# Fitting a nanobody to the helices of FliJ

A helical surface that mixes acidic, polar and greasy side chains poses a chemical problem: a binder must cover the nonpolar parts without stranding polar groups away from water or a hydrogen-bond partner. The target here, flagellar FliJ protein from Lachnospiraceae, presents such a surface.

Target sequence: MQKLLPSEQIAEFLDFLQECQSIYKTNIQEVWKYDKRQQDQLHDLEFAMDYKERCRIGTRVHNERLARRACKDQAEMTEEIAKFCSDKQNKQFLDKLKGLVERQRRAEEYLTGERHYNRRGGDAEC

Starting nanobody: QVKLQQSGGGLVQPGGSLRLSCAASESLLGFFSLGWYRQAPGNQRELVATIKGSGSTNYADSVKGRFTISRDNAKNTVYLQMNNLEPGDTAVYYCNLKRLGFSGGFADYWGQGTQVTVSS

The two are predicted to dock like this:
């Protein structure tokens, strides 16, 4: 487990939400791609010339259906997060959290850097 | 179920370069994270590089500036370009794909490993 400053933990959470949005979008597109390929595969099966070709097509259908299911599952796993993050008011709130990360990071930078004590009284140079 | 086939390792002199490849049996777009790990004899497997769906990359400090992770979504292949290799880079390199898991955390898929040897 990686040791993270408070600002980094919030940043990691925000990054996770962003990655979930990306996963939702790309996996939905992959599901659509597989659906289109399935139509072509059914056509190929209908016109396959012999048993060997039908077996080859069947294996391809099996593998692509499993891959499609995995993509659909990933999309469903992230759907509510993607809906939340795409809402305008929620986007504005998430942007405020990005601002908080920046303010907290600056405070942490001060605390982890070299701190200088300013003298409270002046030096007498007379 | 996801099958990963690695290639590209071998023996190289210090300062040399290698490119590792990892071909997946299905689309890379379905994965949360793609990465490379390495393990020298007697050591724990350590992270080398990752690339997320957004394109965000992360590298171990020991390889920053020398290694580059990339992906070719059309070929379902993840690459690790390793430049200016050092004897300390000698290890078995493993590709790793991570997908969101139903029991929490991530489901991990690992390649078979490929030996990289940098002889001094």
């Amino acid at each position: 487990m990686q040791k993270l400053l408070p600002s980094e933990q919030i940043a990691e959470f925000l990054d996770f939400l962003q990655e979930c949005q990306s996963i939702y979008k790309t996996n939905i597109q992959e599901v659509w791609k597989y659906d289109k390929r399935q139509q072509d595969q059914l056509h190929d099966l209908e016109f396959a010339m012999d048993y060997k070709e039908r077996c080859r097509i069947g294996t391809r259908v099996h593998n692509e259906r499993l891959a499609r299911r995995a993509c659909k599952d990933q999309a469903e796993m992230t759907e509510e997060i993607a809906k939340f993050c795409s809402d305008k008011q929620n986007k504005q709130f998430l942007d405020k959290l990005k601002g908080l990360v920046e303010r907290q990071r600056r405070a942490e930078e001060y605390l982890t850097g070299e701190r200088h004590y300013n003298r409270r009284g002046g030096d007498a140079e007379c | 179920q996801v099958k990963l086939q690695q290639s590209g390792g071998g023996l190289v002199q210090p300062g040399g370069s290698l490119r590792l490849s990892c071909a997946a049996s299905e689309s890379l777009l379905g994965f949360f994270s793609l990465g490379w790990y390495r393990q020298a004899p007697g050591n724990q497997r350590e992270l080398v590089a990752t690339i997320k769906g957004s394109g965000s990359t992360n590298y171990a400090d020991s390889v920053k500036g020398r290694f580059t992770i990339s992906r070719d979504n059309a070929k379902n292949t993840v690459y690790l370009q390793m430049n200016n290799l050092e004897p300390g880079d000698t290890a078995v390199y493993y590709c790793n794909l991570k997908r969101l898991g139903f029991s929490g955390g991530f489901a991990d898929y690992w390649g078979q490993g490929t030996q990289v040897t940098v002889s001094s």

Structures and outcomes alike are computed, so every effect on binding described here comes from calculation and not from experiment. Numbering runs sequentially along each chain, without an antibody scheme. Each variant is made from, and compared with, the incumbent, the best design so far. All mutations lie in the nanobody's binding loops, CDR1, CDR2 and CDR3.

## CDR3 and its partner loops

What happens with K to Y at position 52 in CDR2 and L to M at position 100 in CDR3?

Result: Predicted affinity falls sharply. In the incumbent, binder K52 lies against target E19, and binder L100 against target F16 and M77. The variant has no reliable placement. Losing a positive charge near glutamate could matter, as could reshaping the leucine, but the effects cannot be separated.

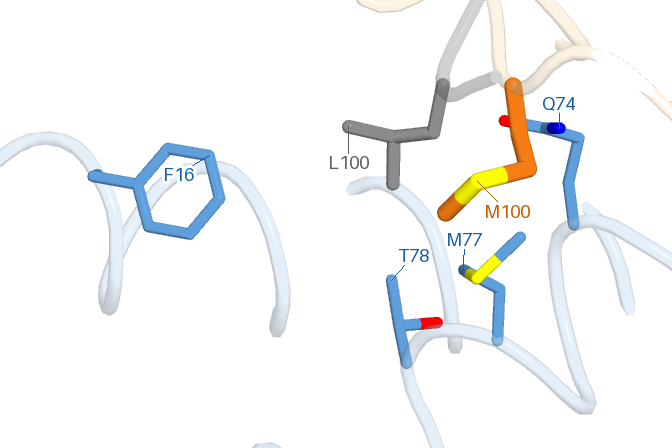
L to M at position 100, overlaid on the incumbent's pose near target F16 and M77, with the old side chain gray, the new one orange and target residues blue. Throughout, dashed lines are the polar contacts of just the one model drawn; a bond that most other predictions lack is treated as absent in the text.

How does CDR3 respond to R to T at position 99 with L to N at position 100?

Result: There is a large fall in predicted affinity. Binder R99 originally rests on target Q74, next to the leucine's nonpolar contacts. No convincing complex emerges, perhaps because threonine lacks arginine's reach and asparagine is too polar for target F16 and M77.

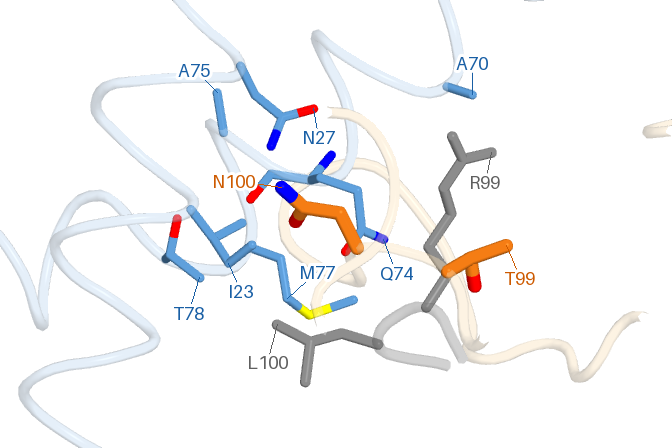
R to T at position 99 and L to N at position 100, overlaid on the incumbent's pose near target Q74 and M77.

What does R to N at position 99 do alone?

Result: Predicted affinity falls. Binder N99 still meets target Q74, as arginine does, so the contact alone does not explain the difference. Arginine's length or charge may contribute.

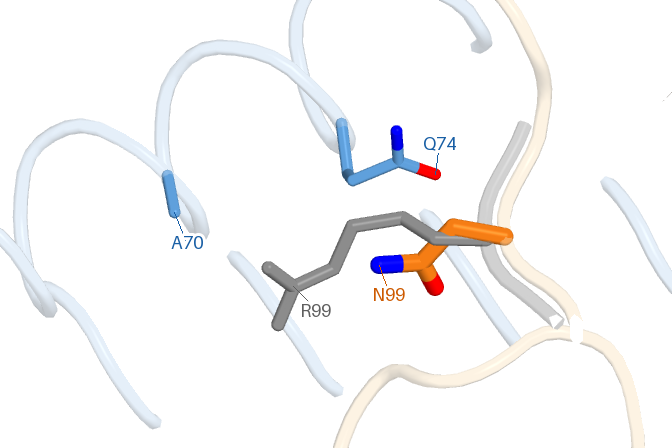
R to N at position 99, with target A70 and Q74.

What follows from L to F at position 29 in CDR1 and L to A at position 100?

Result: Predicted affinity falls steeply. Binder L29 leans on target E30 in the incumbent, while the variant's contacts are uncertain. Alanine probably leaves a gap against target F16 and M77, though the bulkier ring at 29 may also interfere.

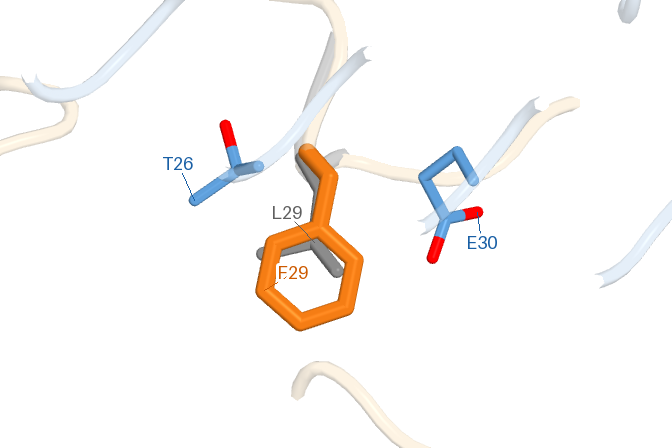
L to F at position 29, overlaid on the incumbent's pose near target T26 and E30.

What about S to D at position 27 in CDR1 with G to R at position 53 in CDR2?

Result: The pair brings a large fall in predicted affinity. Binder S27 has no consistent partner, but the backbone of binder G53 hydrogen-bonds to target E19. The variant cannot be placed reliably. Arginine might seem suited to an acidic surface, yet it may disfavor a backbone shape that glycine allows.

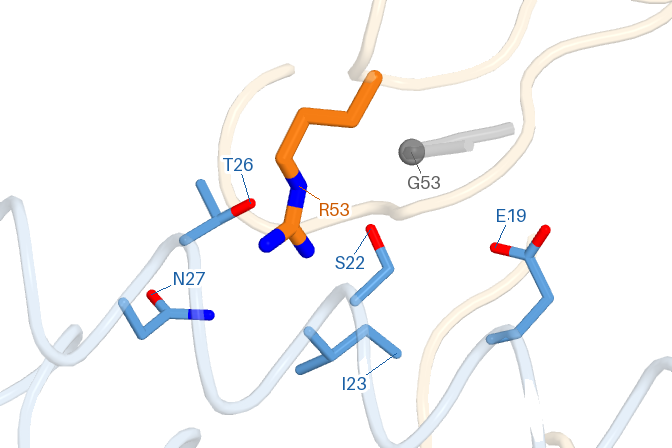
G to R at position 53, with target E19, S22 and I23.

How do R to S at position 99 and F to R at position 102, both in CDR3, fare?

Result: Predicted affinity falls far below the incumbent's. Beforehand, binder R99 meets target Q74 and binder F102 covers target D73 and M77; afterwards, the arrangement is unresolved. Arginine could in principle pair with D73, but it replaces a ring well suited to methionine, and serine shortens position 99 too.

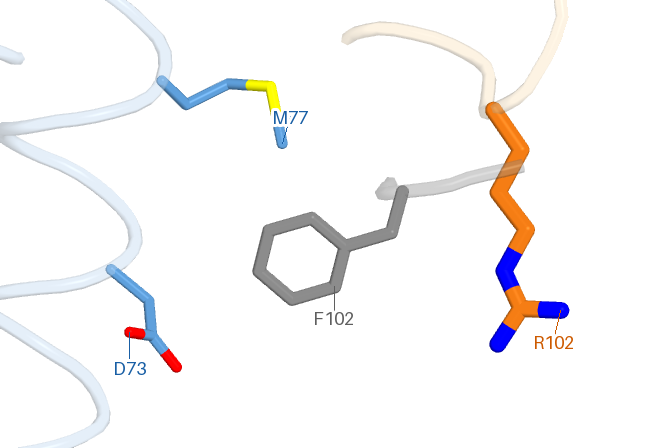
F to R at position 102, with target D73 and M77.

What if G to N at position 30 in CDR1 accompanies R to N at position 99?

Result: Predicted affinity falls heavily. Binder G30 only grazes target N27 and Q74, and the variant lacks a dependable binding geometry. The loss exceeds that from N99 alone, suggesting that asparagine at 30 adds a cost in this combination.

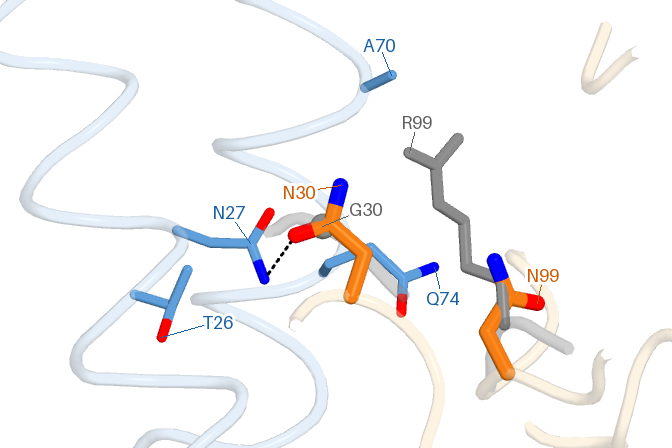
G to N at position 30 and R to N at position 99, with target N27, A70 and Q74.

What does L to Q at position 100 do by itself?

Result: Predicted affinity falls sharply, and no trustworthy complex remains. Glutamine is close to leucine in size but ends in a polar amide. This single mutation supports the inference that target F16 and M77 favor a nonpolar partner here.

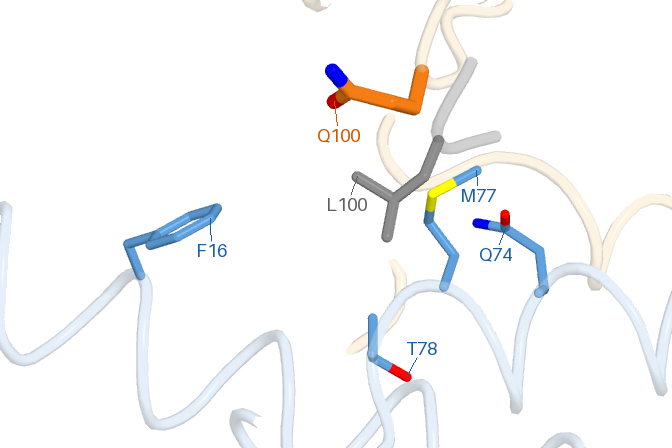
L to Q at position 100, with target F16, Q74, M77 and T78.

How does G to N at position 30 combine with L to V at position 100?

Result: The fall in predicted affinity is large, and the new contacts cannot be assigned. Valine is nonpolar but may be too short to span target F16 and M77. Asparagine at 30 could also account for the loss.

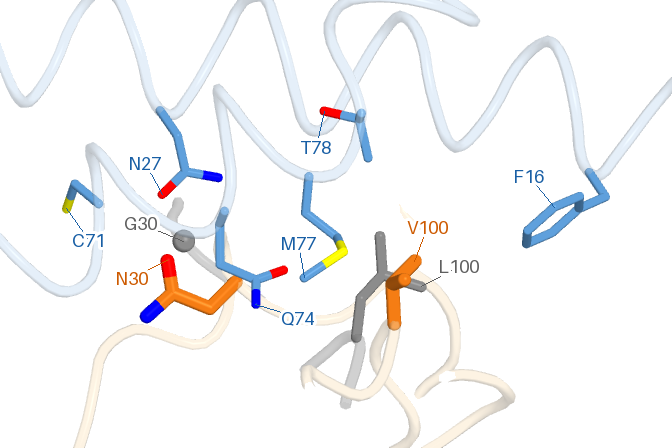
G to N at position 30 and L to V at position 100, with target F16, N27, Q74 and M77.

## CDR1 and CDR2 along the helix bearing target E19

What comes of S to K at position 27 with F to V at position 32, both in CDR1?

Result: Predicted affinity falls greatly. Binder S27 has no stable contact to lose, whereas binder F32 sits against target F16 and E19. With the variant's placement unclear, reduced coverage by the smaller valine is plausible, but an effect of the added lysine cannot be excluded.

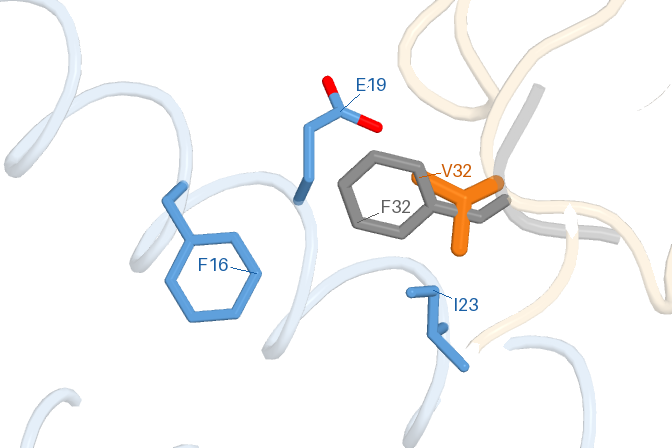
F to V at position 32, with target F16, E19 and I23.

What about F to M at position 32 with G to M at position 101 in CDR3?

Result: Predicted affinity rises, and both mutations pass into the new incumbent. Binder M32 keeps the contacts with target F16 and E19 and adds C20 and I23, suggesting that a flexible chain follows this surface better than a rigid ring. Binder M101, like the glycine before it, merely brushes target M77.

Elsewhere, binder G53 and S54 gain backbone hydrogen bonds to target S22, and binder F106 meets target F16. The contacts point toward M32, but neither mutation is tested alone.

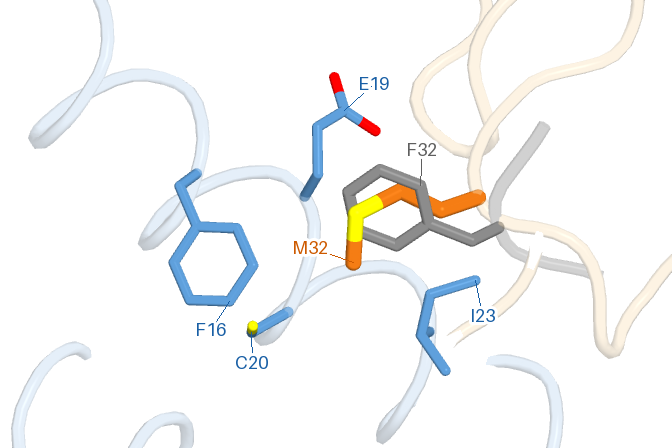
F to M at position 32, with target F16, E19, C20 and I23.

What is the effect of F to V at position 31 in CDR1?

Result: Predicted affinity falls steeply. Binder F31 only skims target I23, and V31 has no lasting contact. However, binder M32 loses target C20, while binder L100 loses both its packing against target F16 and its backbone hydrogen bond to Q74. The ring may therefore brace the loops that do the touching.

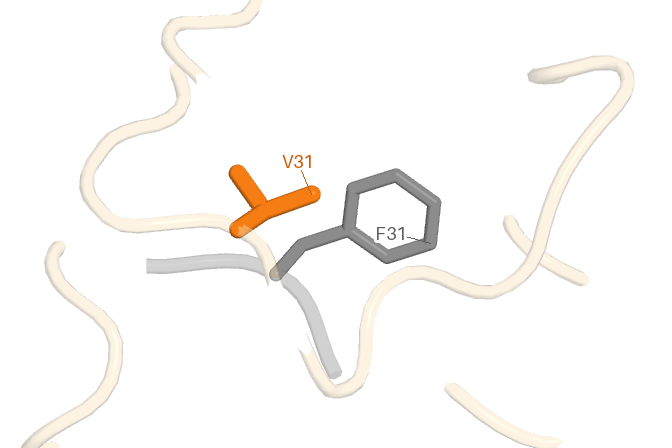
F to V at position 31, with no target residue near enough to be drawn.

How does S to D at position 54 in CDR2 fare?

Result: A large fall in predicted affinity follows. Binder S54 makes backbone hydrogen bonds with target E19 and S22, and a further hydrogen bond to E19. The variant has no well-defined position on the target. Aspartate probably repels E19, and it cannot donate a hydrogen bond as serine's hydroxyl can.

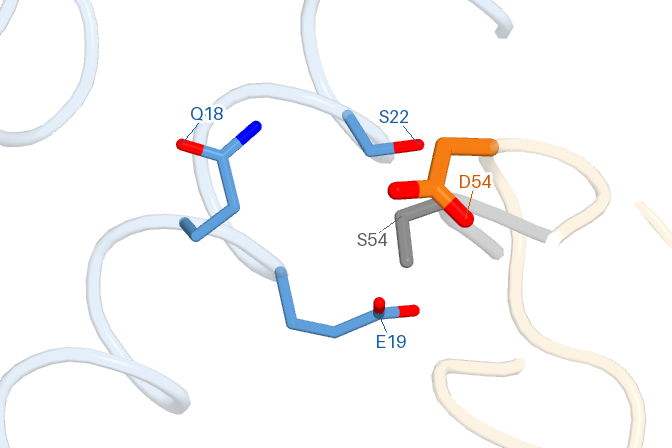
S to D at position 54, with target Q18, E19 and S22.

## The surface around target Q74 and the flanking contacts

What happens with G to V at position 30 in CDR1?

Result: Predicted affinity rises, and V30 joins M32 and M101 in the incumbent. Where glycine makes only glancing contact with target I23, N27 and Q74, valine nestles against A70, C71 and Q74. A compact nonpolar group appears to fill unused space. Asparagine may be too polar for that space, although it appears only in double mutants.

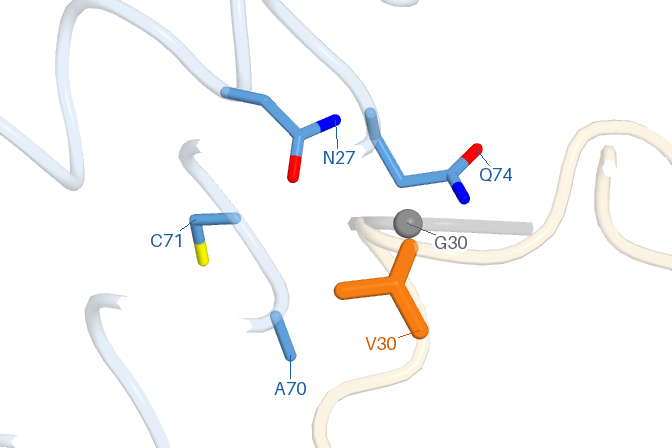
G to V at position 30, with target N27, A70, C71 and Q74.

What do K to Y at position 52 and R to N at position 99 do together?

Result: Predicted affinity falls sharply. In this incumbent, binder K52 forms a salt bridge with target D15 and lies along E19, while binder R99 meets target Q74. The variant yields no credible complex. Neutral tyrosine cannot keep the salt bridge, which plausibly compounds the cost seen earlier for N99.

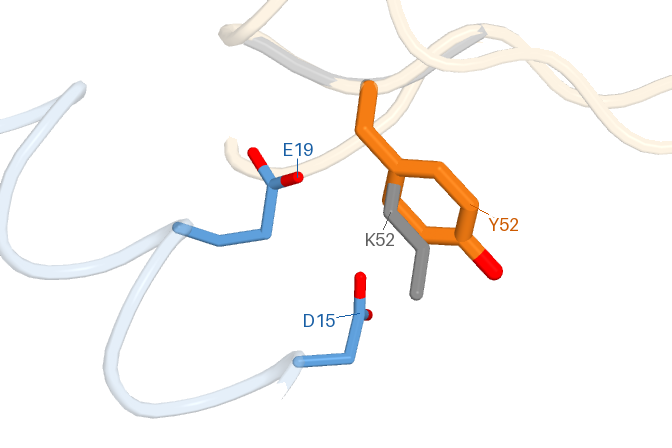
K to Y at position 52, overlaid on the incumbent's pose near target D15 and E19.

How about L to I at position 29 with L to Q at position 100?

Result: Predicted affinity falls a long way. Binder L29 touches target E30 and has a backbone hydrogen bond to N27; binder L100 engages target F16, M77 and Q74. The replacements' contacts are unresolved. Since Q100 alone is costly in the starting design, this variant says little about isoleucine at 29.

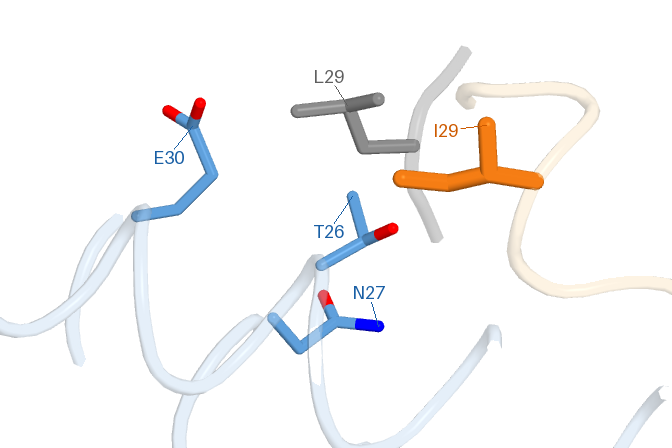
L to I at position 29, with target T26, N27 and E30.

What does F to N at position 31 bring?

Result: Predicted affinity falls heavily, and the nanobody cannot be positioned with confidence. The faint contact between binder F31 and target I23 does not explain this. Nonpolar valine and polar asparagine both fare poorly, consistent with a structural role for the large ring.

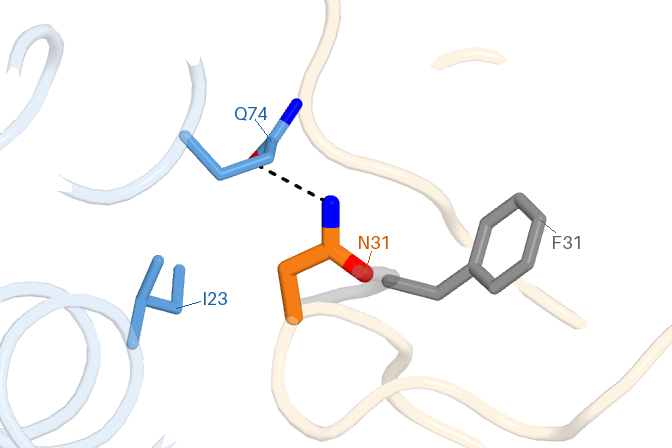
F to N at position 31, with target I23 and Q74.

What follows from V to L at position 30 with L to R at position 100?

Result: There is a steep fall in predicted affinity, with no reliable bound arrangement. Leucine may crowd the space that binder V30 fills beside target A70, C71 and Q74. Arginine brings charge to a position facing target F16 and M77. Either mutation, or both, could be responsible.

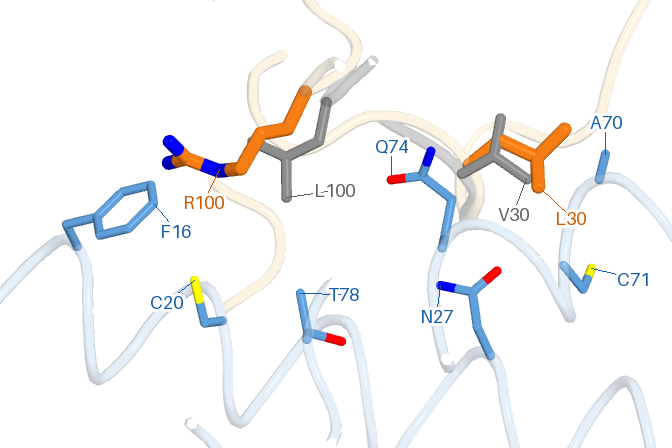
V to L at position 30 and L to R at position 100, overlaid on the incumbent's pose near target F16, A70, C71 and Q74.

## The whole interface

The best design carries G to V at position 30, F to M at position 32 and G to M at position 101. Its predicted affinity is far above the starting design's, and its modelled interface is moderately confident.

Best sequence: QVKLQQSGGGLVQPGGSLRLSCAASESLLVFMSLGWYRQAPGNQRELVATIKGSGSTNYADSVKGRFTISRDNAKNTVYLQMNNLEPGDTAVYYCNLKRLMFSGGFADYWGQGTQVTVSS

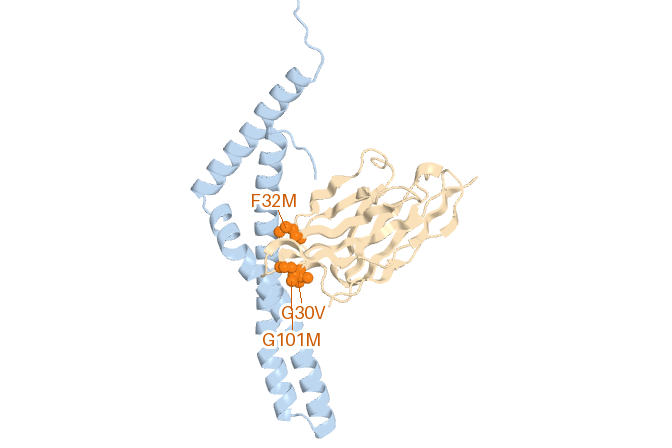
The final complex, with the target pale blue, the binder pale orange and side chains that differ from the start as orange spheres.

The predictions favor nonpolar binder side chains of suitable shape: compact V30 against target A70, C71 and Q74, flexible M32 across target F16, E19, C20 and I23, and L100 against target F16 and M77. Around these, the binder retains L29 beside target E30, the ring of F102 on target M77 and the long R99 on target Q74. Binder M101 has no demonstrated role of its own.

On the acidic side, they favor keeping the binder's positive K52 near target D15, with small G53 and S54 hydrogen-bonding to target E19 and S22.

The clearest things to avoid, judging from single-mutation predictions, are a negative charge at binder position 54, a polar amide at 100, a short asparagine at 99 and a smaller residue in place of F31, whose ring seems to matter despite scarcely meeting the target.